# Mutations in an antibody Fv directed at an RNA methyltransferase

## The starting design

The starting design was an antibody Fv that sat against strands and adjoining loops of an RNA methyltransferase from Alphaproteobacteria. All structures and binding outcomes described here were computed, and experiments might show otherwise.

Target sequence, possibly a single domain: MAYQEQLADRLRIALDPALPLEERRMFGGLIFLFAGRMLCGTSGEDFMFRVGAARMEEALRQTGARPVQLGDRAPMSGFVWVQGSAVAGDAIDRWLHWCLENQRGLEPAQKRAP

Starting design: VH: EVQLLESGGGLVQPGGSLRLSCAVSGITVKDNLMNWVRQAPGKGLEWIGIILRVGDPEYATWAKGRFTISRDNSKNTVYLQMNSLRAEDTAVYYCAREEPGSEEGSSFDLWGQGTLVTVSS VL: DIQMTQSPSSVSASVGDRVTITCQSSPSEFINPVSWYQQKPGKAPKLLIYEDDILASGVPSRFSGSGSGTDFTLTISSLQPEDFATYYCGGQKFDSVGITFGGGTKVEIK

The two are predicted to dock like this:
């Protein structure tokens, strides 16, 4: 399976190196896990961002964004593909901010930072 | 040649505690995804939890609060601390290495021989 | 946590028979391609197949796997004496760690 190292490196560079991220090969690409849950990733020419249900409508209005859909099933709530070429410059930071915001909502209450 | 060797099993009374060890050779526990899996006599396999390369261990929902996974990198060993043991915790406990697939998912490609824990009054 | 429903729970078969074992994941969950394990009495499980259909090293070509959506299959095309064992599927949510096993299928000599 191919993912582009250029796209993976854009994620690595944009993500805080102090975050406890685990990289794994999944969906024929590379994903970054935070606390055992997918945060973001890349496959082919796309990024995948887990923005969560609350941000889904806004995320899908962005250029190059589309729902993640496996086969003929309904789109996966809270997950989007975004073409790598559509994420210019600092735009990746907004996508990652949404991912991290969603991730905080997924953690058990006793693990949340105040 | 990679080997995983569990130890520390035995007979324990209900409410008791026990710590299992998985001694590893041929690979380093700090660089690998190490898992615990159990199997009650005559029953199927049941995933307990994983210690990741970074961050905190993660557990099956039923195991949270009673079971704790840890490791000692200097001894190349993974541990399973089990507390408040019950009869239903009687099982063979395995450690297993999780190898990410080349493209999708992961699997347990290396297993230890297991160690038997019997919880009985 | 996901649920993997494996069937049948046991099969009586003769050497040379074709054996098919299935696993089904919860319909609302998106899971990665599954893995399959063989376990003989008194032994640890052994990986047979990963990523739905890729044979682990040293596994004979009579074993094959397939998967689609929530349905996954392990097939033994011509059962051999050494294949009498219990088989488990292992499923994983695409976005999480951990593997959930099916309930197992015991393949017994008829």
């Amino acid at each position: 399976m191919a993912y582009q190292e250029q796209l993976a490196d854009r994620l690595r560079i944009a993500l805080d190196p102090a975050l406890p991220l685990e990289e794994r090969r999944m969906f024929g690409g590379l994903i970054f896990l935070f606390a055992g849950r997918m945060l973001c990733g890349t496959s082919g020419e796309d990024f995948m961002f887990r923005v969560g249900a609350a941000r889904m409508e806004e995320a899908l209005r962005q250029t190059g964004a589309r729902p993640v859909q496996l086969g003929d099933r309904a789109p996966m709530s809270g997950f989007v593909w975004v073409q790598g070429s559509a994420v210019a410059g600092d735009a990746i930071d907004r996508w990652l901010h949404w991912c991290l915001e969603n991730q905080r909502g997924l953690e058990p209450a006793q693990k949340r930072a105040p | 040649e990679v080997q995983l060797l569990e130890s520390g099993g035995g007979l324990v009374q209900p409410g008791g505690s026990l710590r299992l060890s998985c001694a590893v050779s041929g690979i380093t526990v700090k660089d690998n995804l190490m898992n615990w899996v159990r199997q009650a006599p005559g029953k199927g396999l049941e995933w307990i939890g994983i210690i990741l390369r970074v961050g905190d261990p993660e557990y099956a929902t039923w195991a949270k609060g009673r079971f704790t996974i840890s490791r000692d990198n200097s001894k190349n060993t993974v541990y399973l601390q089990m507390n408040s043991l019950r009869a239903e915790d009687t099982a063979v406990y395995y450690c297993a290495r999780e190898e990410p697939g080349s493209e999708e998912g992961s699997s347990f490609d290396l297993w230890g021989q297991g160690t038997l824990v019997t919880v009985s009054s | 946590d996901i649920q993997m429903t494996q069937s049948p729970s046991s099969v009586s078969a003769s050497v040379g028979d074709r054996v098919t074992i299935t696993c089904q994941s919860s319909p609302s969950e998106f899971i990665n391609p599954v893995s399959w394990y063989q376990q003989k009495p008194g032994k640890a499980p052994k990986l047979l197949i990963y990523e739905d259909d890729i044979l682990a090293s040293g596994v004979p070509s009579r074993f094959s796997g397939s998967g689609s959506g929530t349905d996954f299959t392990l097939t033994i095309s011509s059962l051999q004496p050494e294949d009498f064992a219990t088989y488990y599927c292992g499923g994983q949510k695409f976005d999480s760690v951990g593997i959930t096993f099916g309930g197992g299928t015991k393949v017994e000599i008829k």

Numbering is sequential along each chain and follows no antibody scheme. Binder residues are marked VH or VL, and unmarked residues belong to the target.

In CDR-H2, VH Arg53 formed a salt bridge with Glu22, while CDR-H3 lay along the stretch from Arg24 to Gly28. VL Phe30 and VL Phe94 rested on largely hydrophobic surface around Met76, and CDR-L3 made backbone hydrogen bonds to Gly36 and Met38. Each candidate was built on the best design so far, called the template.

## VH L33M, VH S106K and VL F30Q

VH Leu33 grazed Glu22 and Arg24, VH Ser106 hydrogen-bonded to Arg24, and VL Phe30 lay against Leu70, Arg73 and Met76. Together, the mutations were predicted to weaken binding. The candidate could not be placed reliably on the target. Lost aromatic packing or a new positive charge near Arg24 may have been responsible.

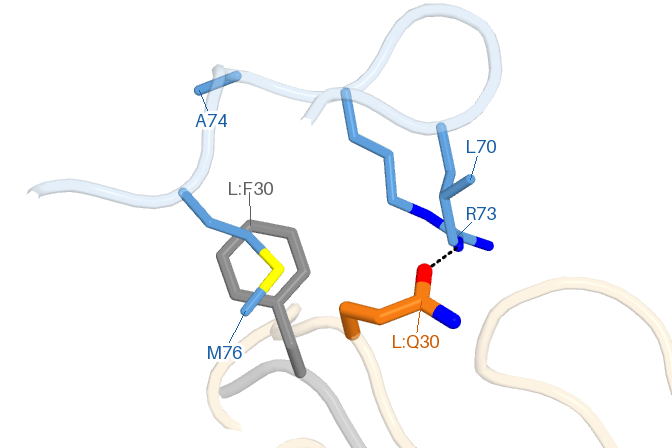
VL F30Q, with the old side chain gray, the new one orange, and target Leu70, Arg73 and Met76 blue. Dashes in these pictures mark polar contacts in a single prediction; only those that persist from model to model count as bonds in the text.

## VH S102Q, VH E104A and VL D95P

The VH Ser102 backbone bonded to Arg25, and VH Glu104 touched Phe27. VL Asp95 paired backbones with Met38, contacted Phe79 and formed a salt bridge with Arg50. With these substitutions, the Fv was expected to bind worse. No dependable pose emerged. Proline lacks both a charge and an amide hydrogen, making it a plausible but unisolated cause.

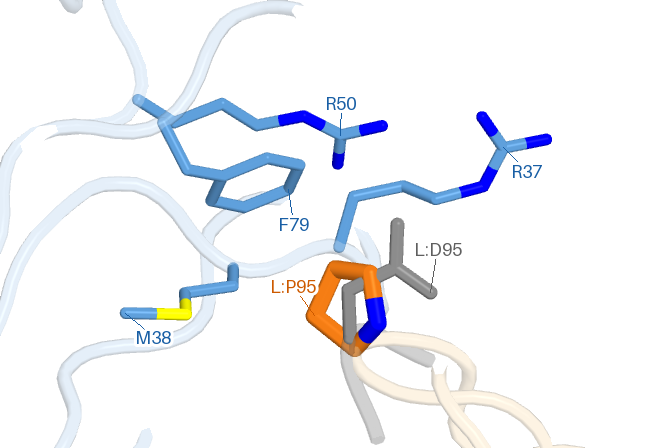
VL D95P, laid onto the template's pose, near target Met38, Arg50 and Phe79.

## VL D95V

This candidate changed only VL Asp95, the partner of Met38, Arg50 and Phe79. Carrying valine, the Fv formed a weaker predicted interaction than the template. Its placement was uncertain, but valine cannot pair with Arg50, which suggested that the charge mattered.

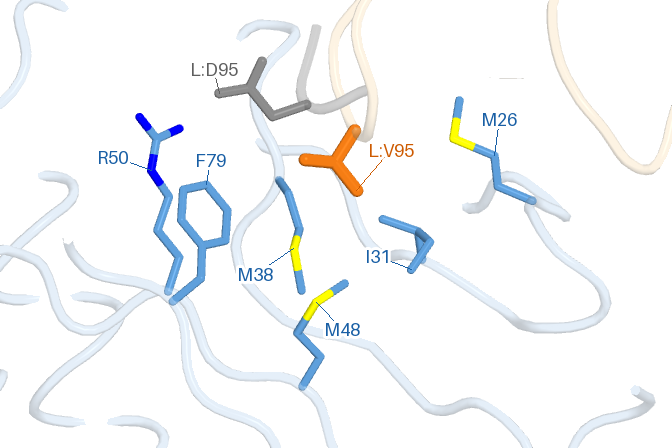
VL D95V near target Met38, Met48, Arg50 and Phe79.

## VL V97T

VL Val97 rested on Gly36 and shared a backbone hydrogen bond with it. Introducing threonine was expected to make binding weaker. The new contacts could not be assigned. The two side chains are similar in shape, so the hydroxyl was probably unwelcome where a methyl had packed.

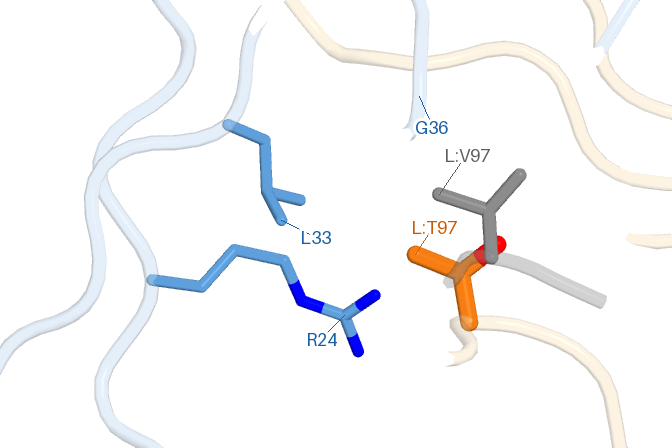
VL V97T near target Arg24, Leu33 and Gly36.

## VH R53N, VH E104R and VL P27E

VH Arg53 engaged Glu22 and the Glu23 backbone, VH Glu104 touched Phe27, and VL Pro27 had no lasting contact. Following these mutations, predicted binding was reduced. No clear binding mode was found. Asparagine could not have kept the Glu22 salt bridge, although the other changes may also have contributed.

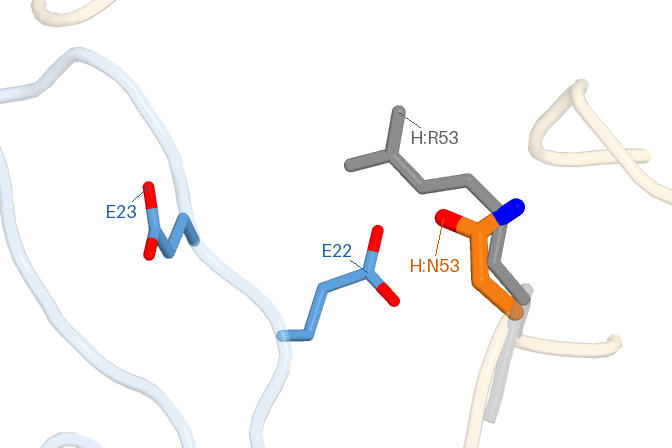
VH R53N, laid onto the template's pose, near target Glu22 and Glu23.

## VH D56I, VH S106T and VL S96Q

VH Asp56 had no stable contact, VH Ser106 bonded to Arg24, and VL Ser96 brushed Met26, Gly36 and Arg37. The combination strengthened predicted binding, and this candidate became the template. VH Ile56 packed against Pro20 and VL Gln96 against Arg37, while VH Thr106 kept the Arg24 hydrogen bond. The added packing probably helped, but no single mutation could be credited.

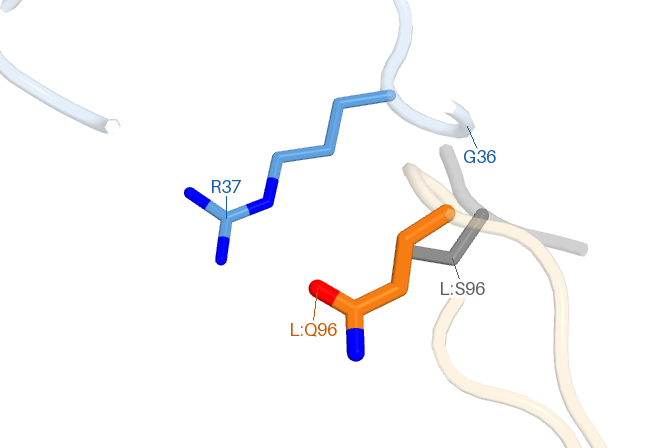
VL S96Q near target Gly36 and Arg37.

## VH V54T

VH Val54 lay on Pro20, and its backbone bonded to Glu22. With threonine there, the Fv was expected to bind far worse than the new template. No reliable pose remained. A hydroxyl is costly to remove from water, and the nonpolar ring of Pro20 presumably offered nothing in return.

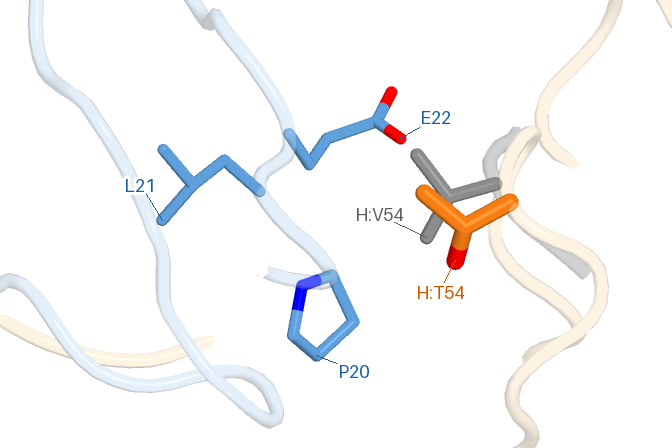
VH V54T near target Pro20, Leu21 and Glu22.

## VH E98Q

VH Glu98 formed a salt bridge with Arg24. Carrying glutamine, the Fv had a far weaker computed interaction than the template. The complex could not be modelled with confidence. Glutamine preserves size while removing charge, which pointed to the ion pair as an anchor.

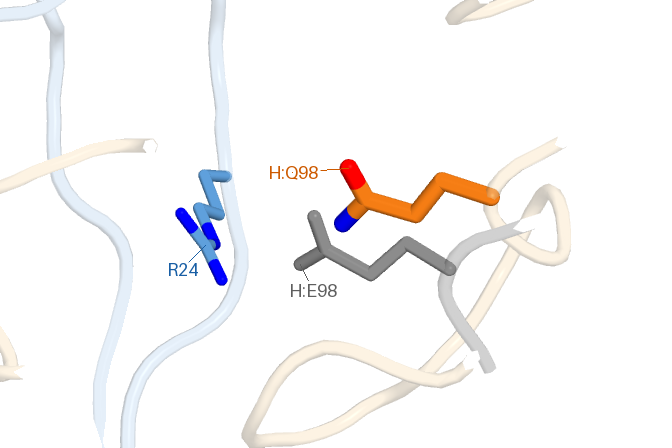
VH E98Q near target Arg24.

## VH E104Y

In this template, VH Glu104 only skimmed Phe27. Introducing tyrosine was expected to leave binding about the same, and the mutation was not kept. The ring packed against Phe27 and Gly28, but the contacts did not explain why this brought no benefit.

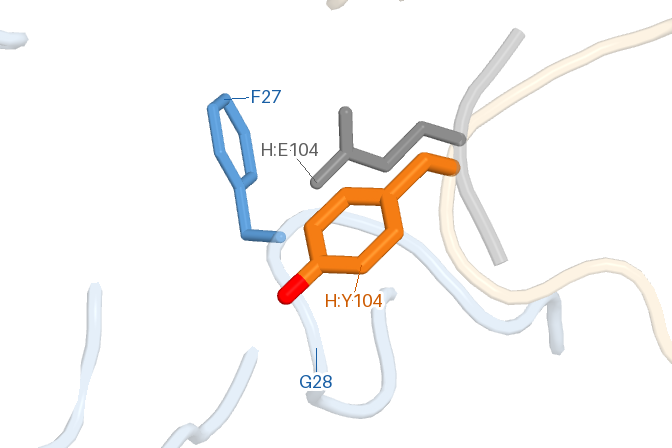
VH E104Y near target Phe27 and Gly28.

## VH E104D

The same VH Glu104, at the edge of Phe27, was shortened by one methylene. Following this mutation, predicted binding was enhanced, and the candidate became the template. VH Asp104 made no persistent contact, and VH Thr106 lost its bond to Arg24. However, VH Glu103 gained packing against Met26 and a hydrogen bond to the Gly28 backbone, and VL Asn32 reached Phe27. The shorter acid may have let its neighbours settle more closely.

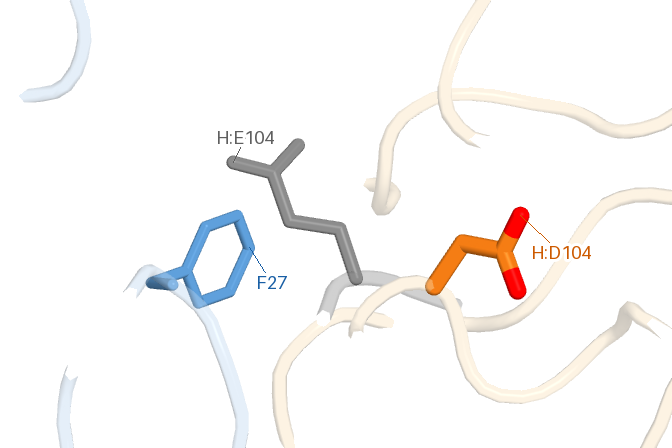
VH E104D near target Phe27.

## VH L52D, VL S28R and VL N32K

VH Leu52 packed against Glu22, VL Ser28 grazed Arg73, and VL Asn32 lay on Phe27. These mutations weakened predicted binding. The pose shifted, VH Asp52 sat close to the like-charged Glu22, and VL Lys32 left Phe27, while VL Arg28 found no steady partner. Charge repulsion and lost packing, including that at Pro20, probably outweighed new contacts at Arg24 and Arg25.

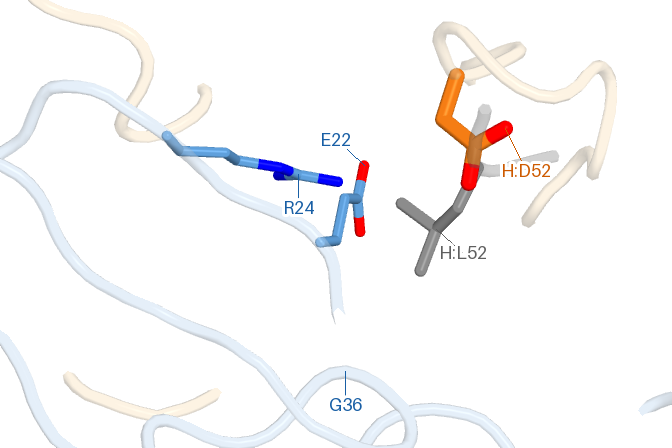
VH L52D near target Glu22, Arg24 and Gly36.

## VL D95N

VL Asp95 still engaged Met38, Arg50 and Phe79. With its neutral amide counterpart, the Fv was expected to bind worse. VL Asn95 kept the Met38 backbone bond and Phe79 packing but lost Arg50, and VH Leu52 slipped off Glu22. As with valine, the missing salt bridge was the likeliest cause.

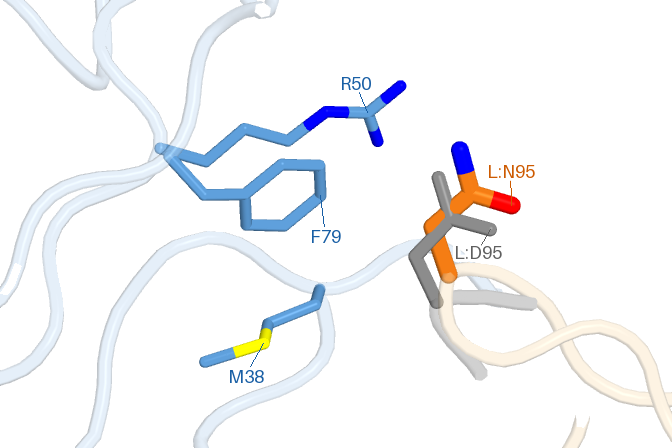
VL D95N near target Met38, Arg50 and Phe79.

## VL F94K, VL D95S and VL V97F

VL Phe94 nestled among Phe27, Met38, Met48 and Met76, VL Asp95 paired with Arg50, and VL Val97 lay on Gly36. Carrying all three mutations, the Fv formed a far weaker predicted interaction than the template. Its position was unresolved. A charge in the hydrophobic patch, a lost salt bridge and crowding at Gly36 could each have contributed.

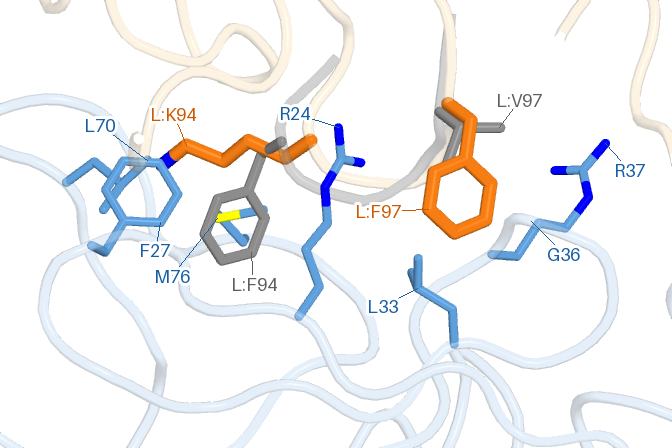
VL F94K and VL V97F, laid onto the template's pose, near target Phe27, Leu33, Gly36 and Met76.

## VH R53K, VH D104T and VL S28Y

VH Arg53 held Glu22 and Glu23, VH Asp104 had no regular partner, and VL Ser28 brushed Arg73. Adding these mutations was expected to make binding much weaker. VH Lys53 stayed against Glu22 but lost the salt bridge and the Glu23 backbone bond. VL Tyr28 bonded to Arg73, and VH Thr104 remained free. Elsewhere, the VH Glu103 salt bridge to Arg25 disappeared, as did VH Glu58 packing. Lysine may have been a poor substitute for arginine's broad guanidinium group, though its effect was not isolated.

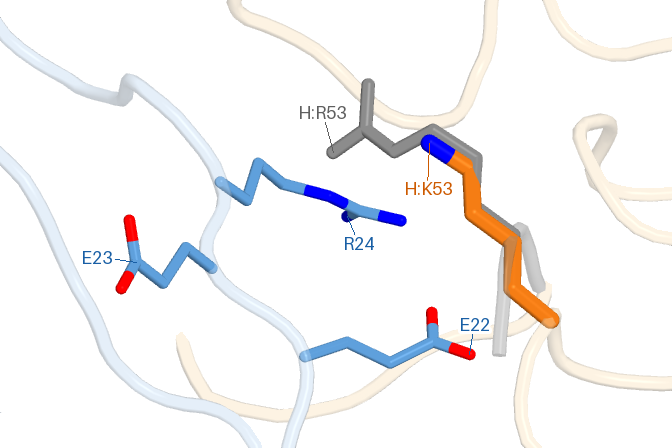
VH R53K near target Glu22, Glu23 and Arg24.

## VH E58S

VH Glu58 packed against Ala35 and Gly36. Following the change to serine, predicted binding was enhanced, and the mutation entered the template. VH Ser58 scarcely reached those residues, while VH Val54 gained contact with Leu21. Removing an acid that had no salt-bridge partner on the target may have eased the fit of CDR-H2.

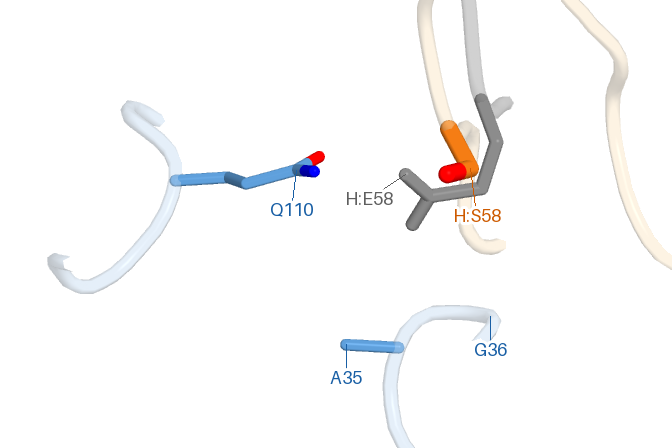
VH E58S near target Ala35, Gly36 and Gln110.

## VH L33F, VH E103D and VL D95N

VH Leu33 grazed Glu22 and Arg24, and VL Asp95 paired with Arg50. VH Glu103 formed a salt bridge with Arg25, packed along Arg25 to Phe27, and bonded to the Phe27 and Gly28 backbone. Together, the mutations weakened predicted binding. VH Phe33 packed against Glu22, but VH Asp103 retained only Arg25, VL Asn95 lost Arg50, and VH Val54 left Pro20 and Leu21. Because VL D95N had been unfavourable alone, the effects of the other two remained uncertain.

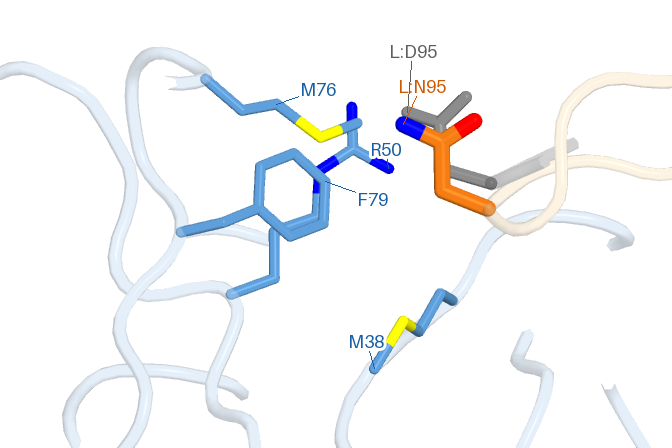
VL D95N near target Met38, Arg50, Met76 and Phe79.

## The resulting design

The best design carried VH D56I, VH E58S, VH E104D, VH S106T and VL S96Q. It was predicted to bind far better than the starting Fv, and its interface was modelled with moderate confidence.

Final design: VH: EVQLLESGGGLVQPGGSLRLSCAVSGITVKDNLMNWVRQAPGKGLEWIGIILRVGIPSYATWAKGRFTISRDNSKNTVYLQMNSLRAEDTAVYYCAREEPGSEDGTSFDLWGQGTLVTVSS VL: DIQMTQSPSSVSASVGDRVTITCQSSPSEFINPVSWYQQKPGKAPKLLIYEDDILASGVPSRFSGSGSGTDFTLTISSLQPEDFATYYCGGQKFDQVGITFGGGTKVEIK

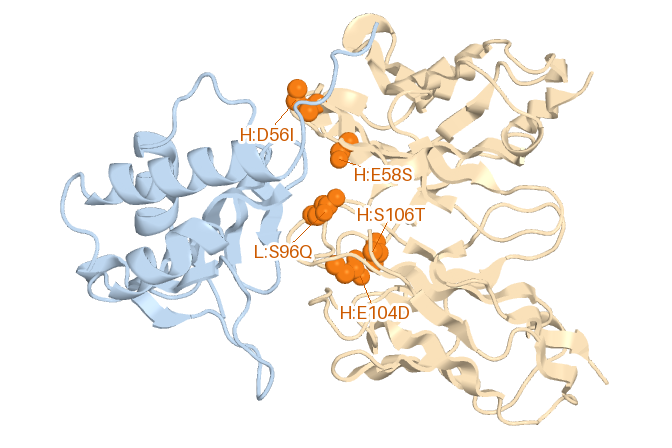
The whole final complex, with the target pale blue, the binder pale orange, and side chains that differ from the start as orange spheres.

## What the predictions favoured

The predictions favoured acids opposite the target's arginines, most clearly VH Glu98 at Arg24 and VL Asp95 at Arg50, where even the matching amides fell short. They also preferred valine to threonine at VH 54 and VL 97, suggesting that Pro20 and Gly36 suit compact nonpolar partners.

Evidence from combined mutations was less direct. It supported arginine at VH 53 facing Glu22, a long acid at VH 103 reaching from Arg25 to Gly28, and phenylalanines at VL 30 and VL 94 around Met76. Isoleucine at VH 56, threonine at VH 106 and glutamine at VL 96 were favoured as a group.

Shorter side chains were preferred at two positions, serine at VH 58 and aspartate at VH 104, despite touching the target less. On these predictions, a design should avoid neutralising the paired acids or making the nonpolar contacts polar, and probably also placing an acid beside Glu22.